Shaping a nanobody against a DUF4314 domain

A tyrosine stands on a strand of the bacterial DUF4314 domain-containing protein, its aromatic ring set among aliphatic and acidic side chains. This surface is the site addressed by the nanobody below. Every structure here comes from a model, and every effect on binding is predicted by evaluating those modelled interfaces, with nothing measured.

Target: MSNKTSKFRPGDIVRVLNGVRDPDFQANIGGWSGKVEEVDLIEDGSWLYTIVWDQDTLSVAGDDYESECERNNLDFERIYLEEKDLELIIISGSDNNDSFLA

Starting nanobody: QVQLQESGGGLVAAGGSLRLSCAASGNTIGIRTTGWYRQAPGKERELVASIISGGYANYADSVKGRFTISRDNAKNTVYLAMASLKPEDTAVYYCAAANSRGSSFWGNDEEDYDYWGQGTQVTVSS

Folding the sequences together gives this model.
Amino acid sequence: MSNKTSKFRPGDIVRVLNGVRDPDFQANIGGWSGKVEEVDLIEDGSWLYTIVWDQDTLSVAGDDYESECERNNLDFERIYLEEKDLELIIISGSDNNDSFLA
Amino acid sequence: QVQLQESGGGLVAAGGSLRLSCAASGNTIGIRTTGWYRQAPGKERELVASIISGGYANYADSVKGRFTISRDNAKNTVYLAMASLKPEDTAVYYCAAANSRGSSFWGNDEEDYDYWGQGTQVTVSS
């Protein structure tokens, strides 16, 4: 019984691993971060995550990324990425530490 | 509003191939899932294949290995490449799209789909 439990859950803050490219138009998205919105199991048994980009990421991505998403009929605020492309930064709930203050 | 236009249906001999197209227009940014359904005479409509952005796809068991769903993001078009066609593939094929999934990611429940095309007939002669 592999992969019954996903590595991340809704509310977790994750970062895209170095070297990962946007699967739709191949932009380098390594180091980008956001919040897990949804977690889904795909047919091959892998976990797929809906990631909502954080404000810092959207600022770095800039108008060029937004325009490219619009040209491709994609939501620039969200992306689907596989578990292997992500790492955890903050556990869901985000009030487990003093990240806002420290 | 989203409009879906199917094309590519027709008559083909068993063992042949067809490619269906589904061109989407309107405000499509919110579409999460696009799928192909089919309905043979006297049968319930069934999911054939579905796809989301990033190219992740799901298939009915009856078509795995023979059909391939794909999308061209810039053209806002989803394709269904059908190979090794059999007489039992004869049906009206409908393109459908969902803003959000229902209770499951791939959604086999047609009530989860918000937009539907008019359908295109595929007839496979024996």

Residues are numbered sequentially along each chain, without an antibody numbering scheme. The tyrosine is target Y80, and binder I52 in CDR2 rests against it. In the same loop, the G54 backbone hydrogen-bonds to target D24, while Y56 lies against target I42, L48 and E82. In CDR1, I29 meets target N73 and L74. In CDR3, R101 pairs with target E38 and D40, F105 covers D40, and W106 touches target I42. The framework also takes part, with binder N73 hydrogen-bonding to target D24 and binder K64 pairing with target E43. Each mutant is made from the best design so far, called the template, and compared with it.

The first mutant, G54Y+Y56P, has much weaker predicted binding, and the model cannot place it reliably. Both substitutions fall in CDR2. Tyrosine adds bulk where the glycine backbone bonds to target D24, while proline removes the ring lying on target I42 and L48 and the hydroxyl bonding to E82. Either could disturb the loop, and their effects cannot be separated.

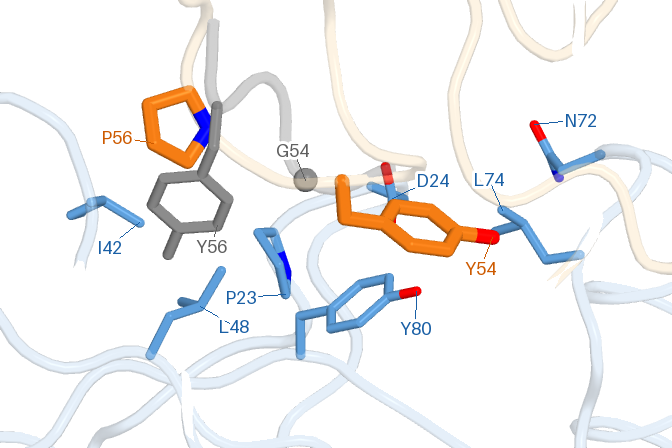
G54Y+Y56P laid onto the template pose near target D24, I42 and L48, with old side chains gray, new ones orange and target residues blue. Dashes in these pictures mark polar contacts in a single prediction; some don't hold up in repeat predictions, and the text doesn't count them.

I29R+R32L scores below the template. In CDR1, I29 lies against target N73 and L74, while R32 only grazes target T50 and Y80. The mutant puts a charge at a packing position and removes one nearby. It has no dependable pose, so the contacts do not reveal which exchange matters.

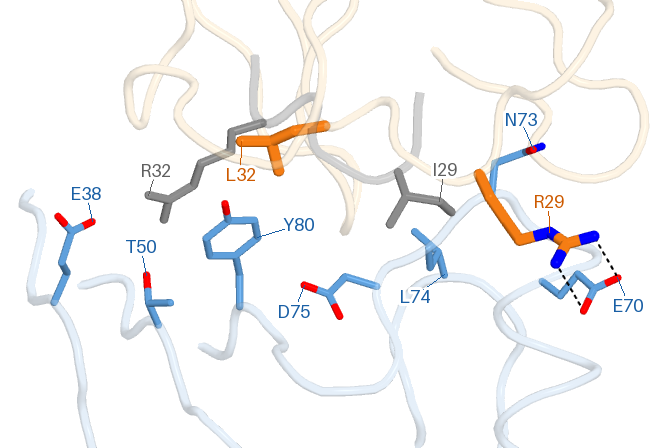
I29R+R32L with target E38, T50, N73, L74 and Y80.

A57F is predicted to be helpful and becomes the template. This CDR2 residue merely brushes target E43, whether as alanine or phenylalanine. The gains appear elsewhere: binder R32 settles against target Y80, and binder F105 reaches target V39 and forms a backbone hydrogen bond with D40. The larger side chain may act indirectly, by adjusting how the loops sit.

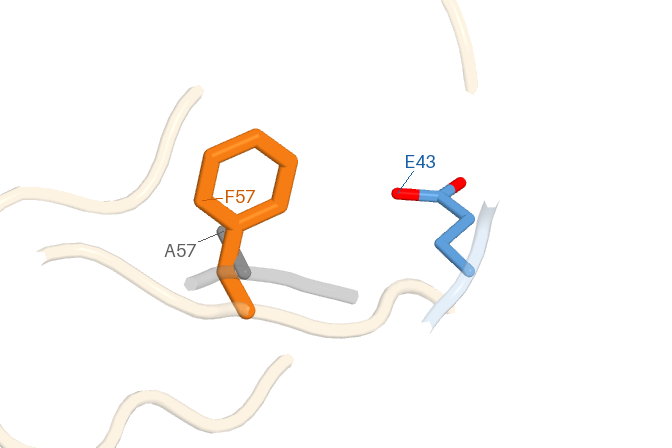
A57F beside target E43.

With I29S+G54S, the modelled interaction gets much weaker. Template I29 spans the target loop at N73, L74 and D75, and serine offers far less nonpolar surface to do so. The other serine adds a side chain where G54 brings its backbone up to target D24. Lost packing and crowding are both plausible, but no reliable pose emerges to distinguish them.

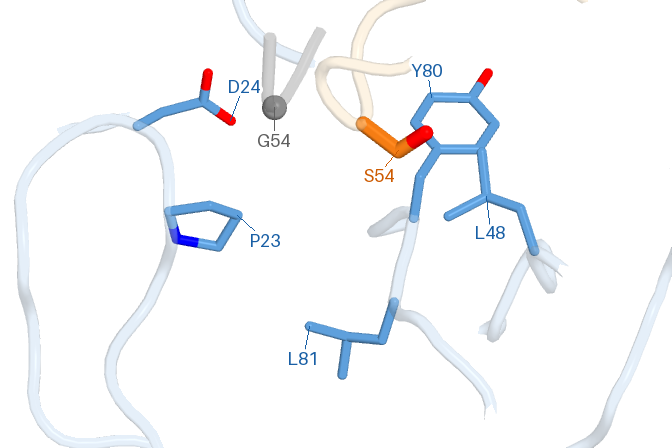
G54S laid onto the template pose near target P23, D24 and Y80.

I29A+Y59F scores far below the template and has no settled placement. Alanine shortens the CDR1 side chain that covers target N73, L74 and D75. Phenylalanine removes only a hydroxyl from a CDR2 residue that hardly reaches target E43. The truncation looks the likelier cause, although neither substitution is tested alone.

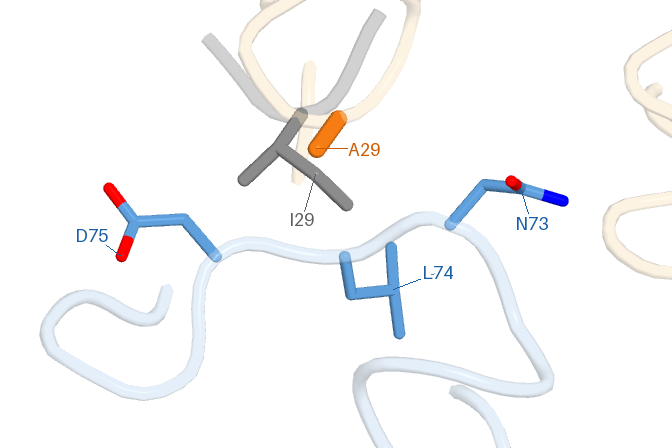
I29A laid onto the template pose beside target N73, L74 and D75.

Predicted binding is much weaker for R101Y+S104R, which alters CDR3. In this template R101 no longer holds a steady contact with the target, and S104 only skims target D40. Arginine near an aspartate might seem attractive, yet the mutant cannot be positioned with confidence. The sparse contacts of these residues do not explain so large a loss.

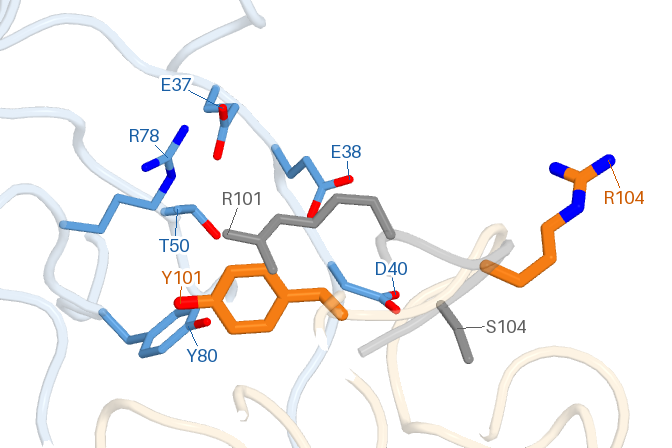
R101Y+S104R laid onto the template pose near target E37, E38, D40 and R78.

R32K+R101K is predicted to be very harmful. Binder R32 forms a salt bridge with target E38 and leans on Y80, whereas binder R101 has no lasting partner. Lysine keeps the positive charge but lacks the flat guanidinium group, which can lie on a ring and donate hydrogen bonds in several directions. Charge alone thus seems insufficient at one or both positions, though the mutant gives no trustworthy pose to inspect.

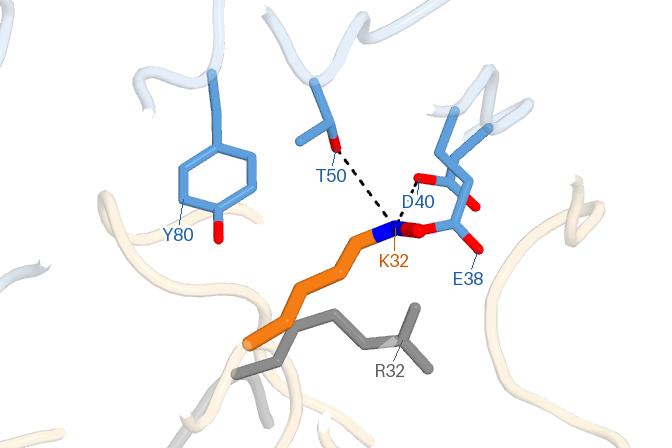
R32K with target E38, D40, T50 and Y80.

The single substitution I52W makes the modelled interaction much weaker. Isoleucine at this CDR2 position fits against target Y80, and with tryptophan the model finds no convincing arrangement. Both side chains are hydrophobic, so the likely difficulty is size and shape: the broad indole may not fit where the isoleucine does.

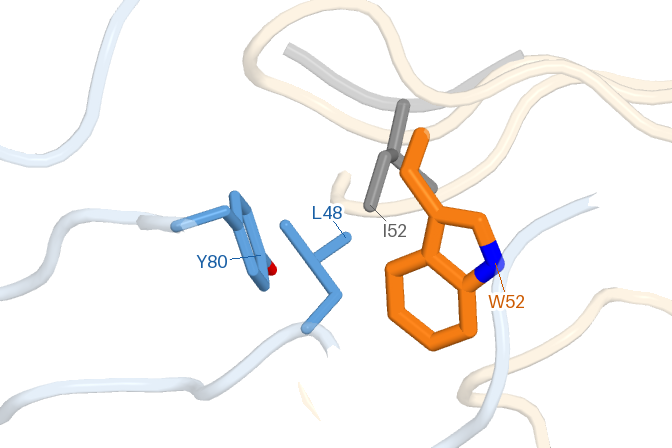
I52W laid onto the template pose beside target L48 and Y80.

For T28F, predicted binding is weaker. The CDR1 threonine scarcely reaches target N73, and phenylalanine makes fuller contact with it. Its binder neighbour I29, however, loses its hold on target L74 and D75. The new contact appears to be bought at the price of more useful ones.

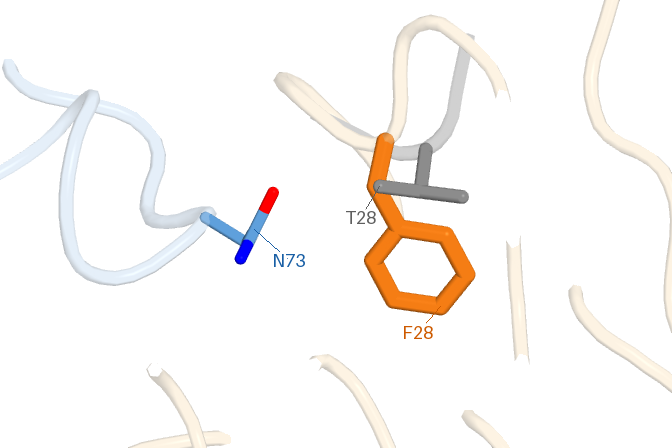
T28F beside target N73.

S53N+Y59D scores far below the template and yields no reliable pose. Within CDR2, S53 sits against target Y80, and Y59 lies at the edge of target E43. Asparagine may fit poorly in the place of serine, and aspartate brings a negative charge toward a glutamate. Either could contribute.

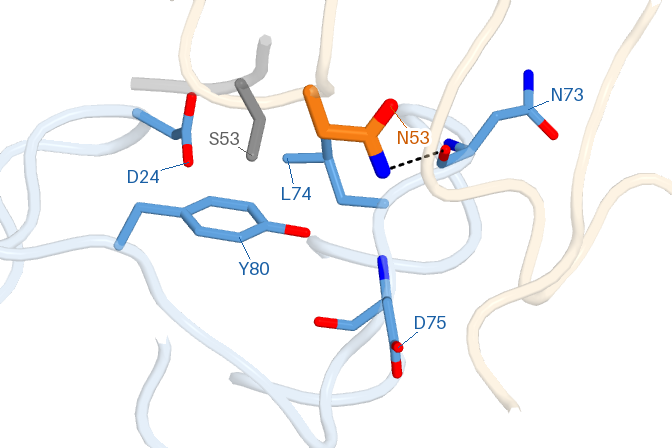
S53N with target D24, N73, L74, D75 and Y80.

The modelled interaction also gets much weaker with S53T+G54S. Each substitution adds only a little bulk, one where S53 meets target Y80 and the other where the G54 backbone bonds to target D24. The mutant cannot be placed securely. Every mutant that replaces G54 fares badly, which suggests a need for the small size or flexibility of glycine, but each carries another substitution too.

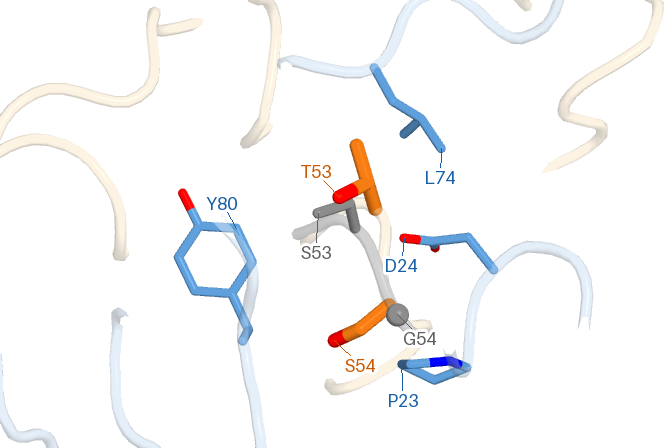
S53T+G54S laid onto the template pose near target P23, D24, L74 and Y80.

S53N alone is predicted to be very harmful. The serine contact with target Y80 gives way to an uncertain pose, so this substitution needs no help from Y59D to cause a large loss. One reading is that the short, branched amide crowds its surroundings without reaching suitable polar partners.

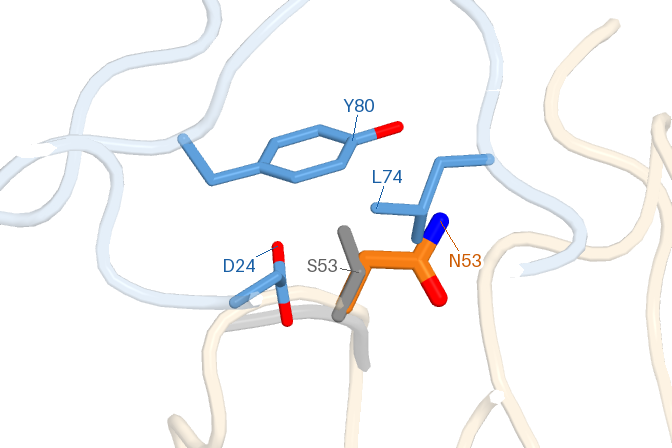
S53N with target D24, L74 and Y80.

Predicted binding is stronger for S53R+Y59R, which becomes the template. Where serine simply touches target Y80, R53 forms salt bridges with target D22 and D24, lies along L74 and Y80, and hydrogen-bonds to Y65 and the backbone of D75 and R78. Arginine seems to have what asparagine lacks, a long stem that carries a charged tip to acids and backbone carbonyls.

Meanwhile R59 turns a glancing contact with target E43 into a salt bridge. Binder K64 also packs against E43, binder N73 meets target L74, and binder S104 hydrogen-bonds to target D40. Although R53 has the richer network, the gain belongs to the pair of substitutions.

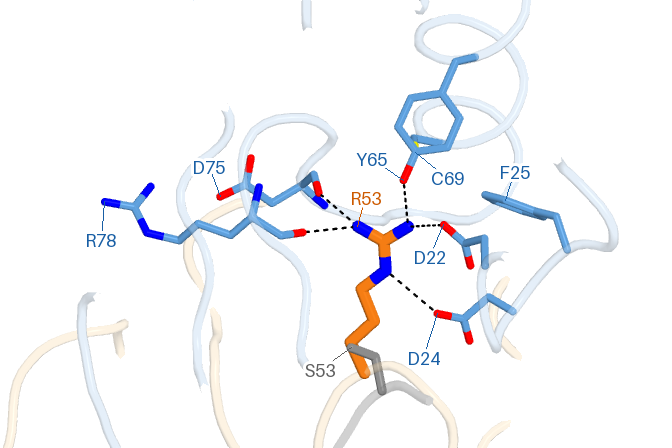
S53R among target D22, D24, Y65, D75 and R78.

I29M+F57H scores below the new template. Methionine leaves the isoleucine's partners, target N73 and D75, for target E70, while histidine remains as marginal to target E43 as phenylalanine. Binder R53 gains contact with target I79, and binder R59 adds a backbone hydrogen bond with E43. Against this, binder R32 loses target E38 and Y80, and binder N73 loses target L74. These losses may outweigh the gains.

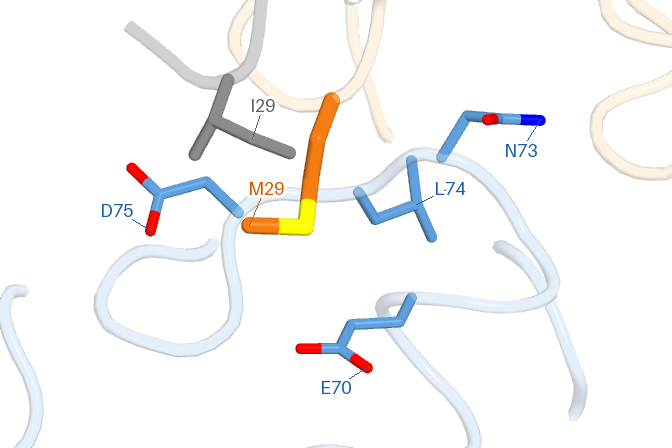
I29M with target E70, N73, L74 and D75.

With R32M+R53Y, predicted binding is much weaker, and no credible pose remains. Methionine cannot replace the salt bridge from R32 to target E38, nor can tyrosine replace those from R53 to target D22 and D24. Removing both positive charges from a face that meets these acids is a likely cause, though the share of each is unknown.

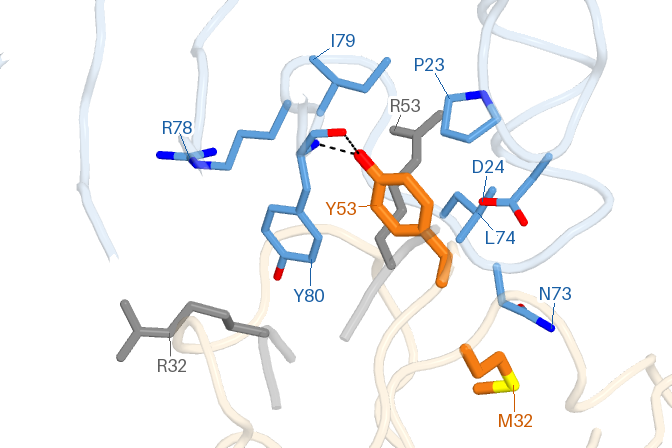
R32M+R53Y with target D24, L74, R78 and Y80.

I29Y+R59N is predicted to be harmful. The tyrosine rests on target F76 instead of N73 and D75, and the shorter, neutral asparagine gives up the salt bridge with target E43. Binder K64 also loses its packing against E43, as does binder W106 against target L48. Both the shifted CDR1 contact and the lost charge pair may play a part.

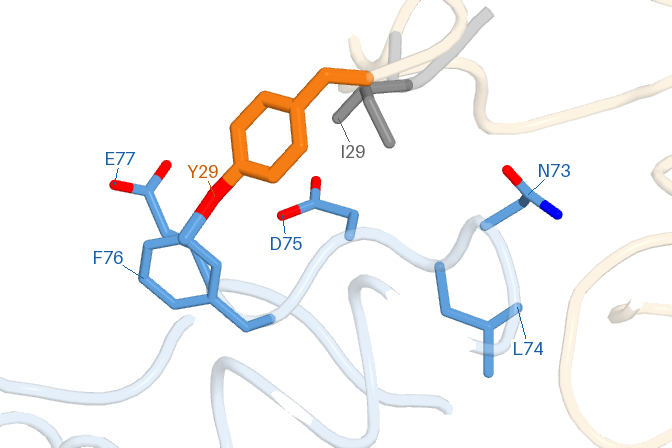
I29Y with target N73, L74, D75 and F76.

The modelled interaction gets stronger with F105I+D109N, and both CDR3 substitutions pass into the template. Isoleucine keeps contact with target D40 and Y80 but gives up the phenylalanine's reach to E38, V39 and L48. Position 109 has no steady target partner before or after. Binder R32 gains a salt bridge with target E37, although it stops packing on Y80 and approaches the like charge of target R78. Binder S104 loses its hydrogen bond to D40. These mixed changes do not clearly explain the gain, but removing a negative charge may suit an acidic target.

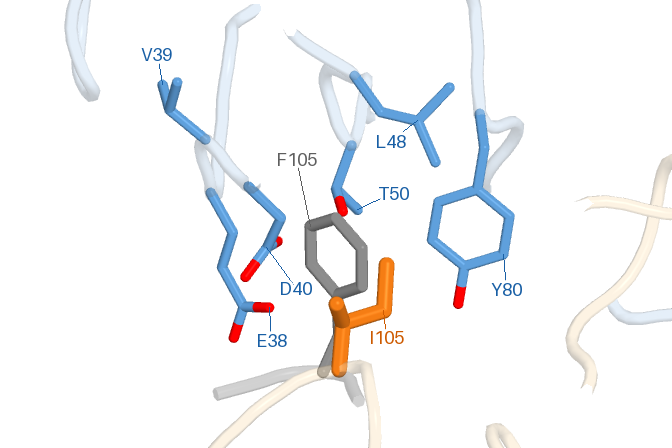
F105I with target E38, V39, D40, L48 and Y80.

I52T+R53S scores far below the template and cannot be placed with confidence. Threonine offers target Y80 a smaller, more polar surface than isoleucine, and serine cannot reproduce the R53 salt bridges with target D22 and D24. Earlier templates hold a pose with serine at 53, so I52T may well add to the damage.

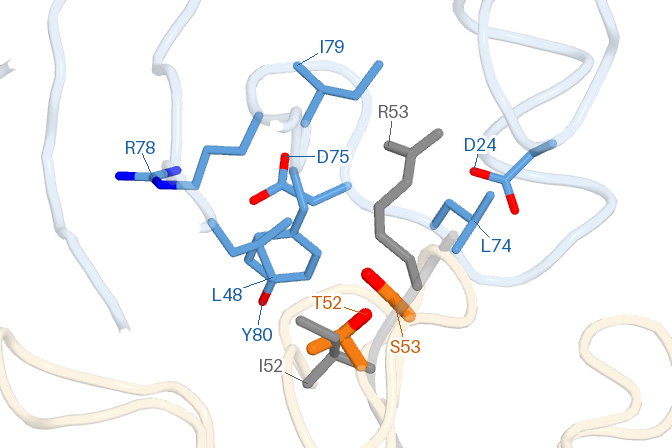
I52T+R53S laid onto the template pose near target D24, D75, R78 and Y80.

The best design overall is therefore S53R+A57F+Y59R+F105I+D109N. Its predicted binding is much stronger than that of the starting nanobody, and its interface is modelled with moderate confidence.

Final nanobody: QVQLQESGGGLVAAGGSLRLSCAASGNTIGIRTTGWYRQAPGKERELVASIIRGGYFNRADSVKGRFTISRDNAKNTVYLAMASLKPEDTAVYYCAAANSRGSSIWGNNEEDYDYWGQGTQVTVSS

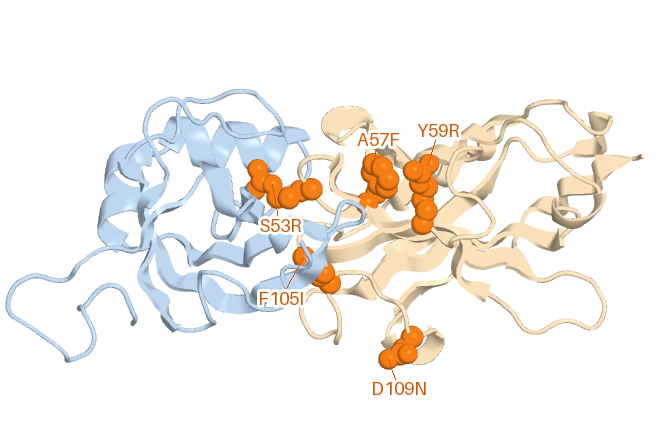
The final complex, with the target pale blue, the binder pale orange and the side chains that differ from the start shown as orange spheres.

Against this target, the predictions favor a binder that sets arginines opposite the acids and compact hydrophobic side chains on the surfaces between them. CDR2 carries much of the interface: I52 on target Y80, R53 reaching target D22 and D24, G54 bonding to D24, Y56 across target I42, L48 and E82, and R59 paired with target E43. Phenylalanine at binder position 57 appears to help indirectly. In CDR1 the preference is for isoleucine at 29, against the target loop from N73 to D75, and arginine at 32, facing target E37 and E38. In CDR3, I105 is favored in combination with N109, while W106 covers target I42. Framework N73 and N76 also touch the target but, like W106, are never varied.

The clearest things to avoid, each predicted to be harmful alone, are tryptophan at binder position 52, asparagine at 53 and phenylalanine at 28. Paired substitutions argue, less directly, against replacing I29 or G54 and against giving up the interface arginines. The models favor positive charge where its length and shape let it reach an acidic partner, and added bulk only where it leaves the neighbouring packing intact.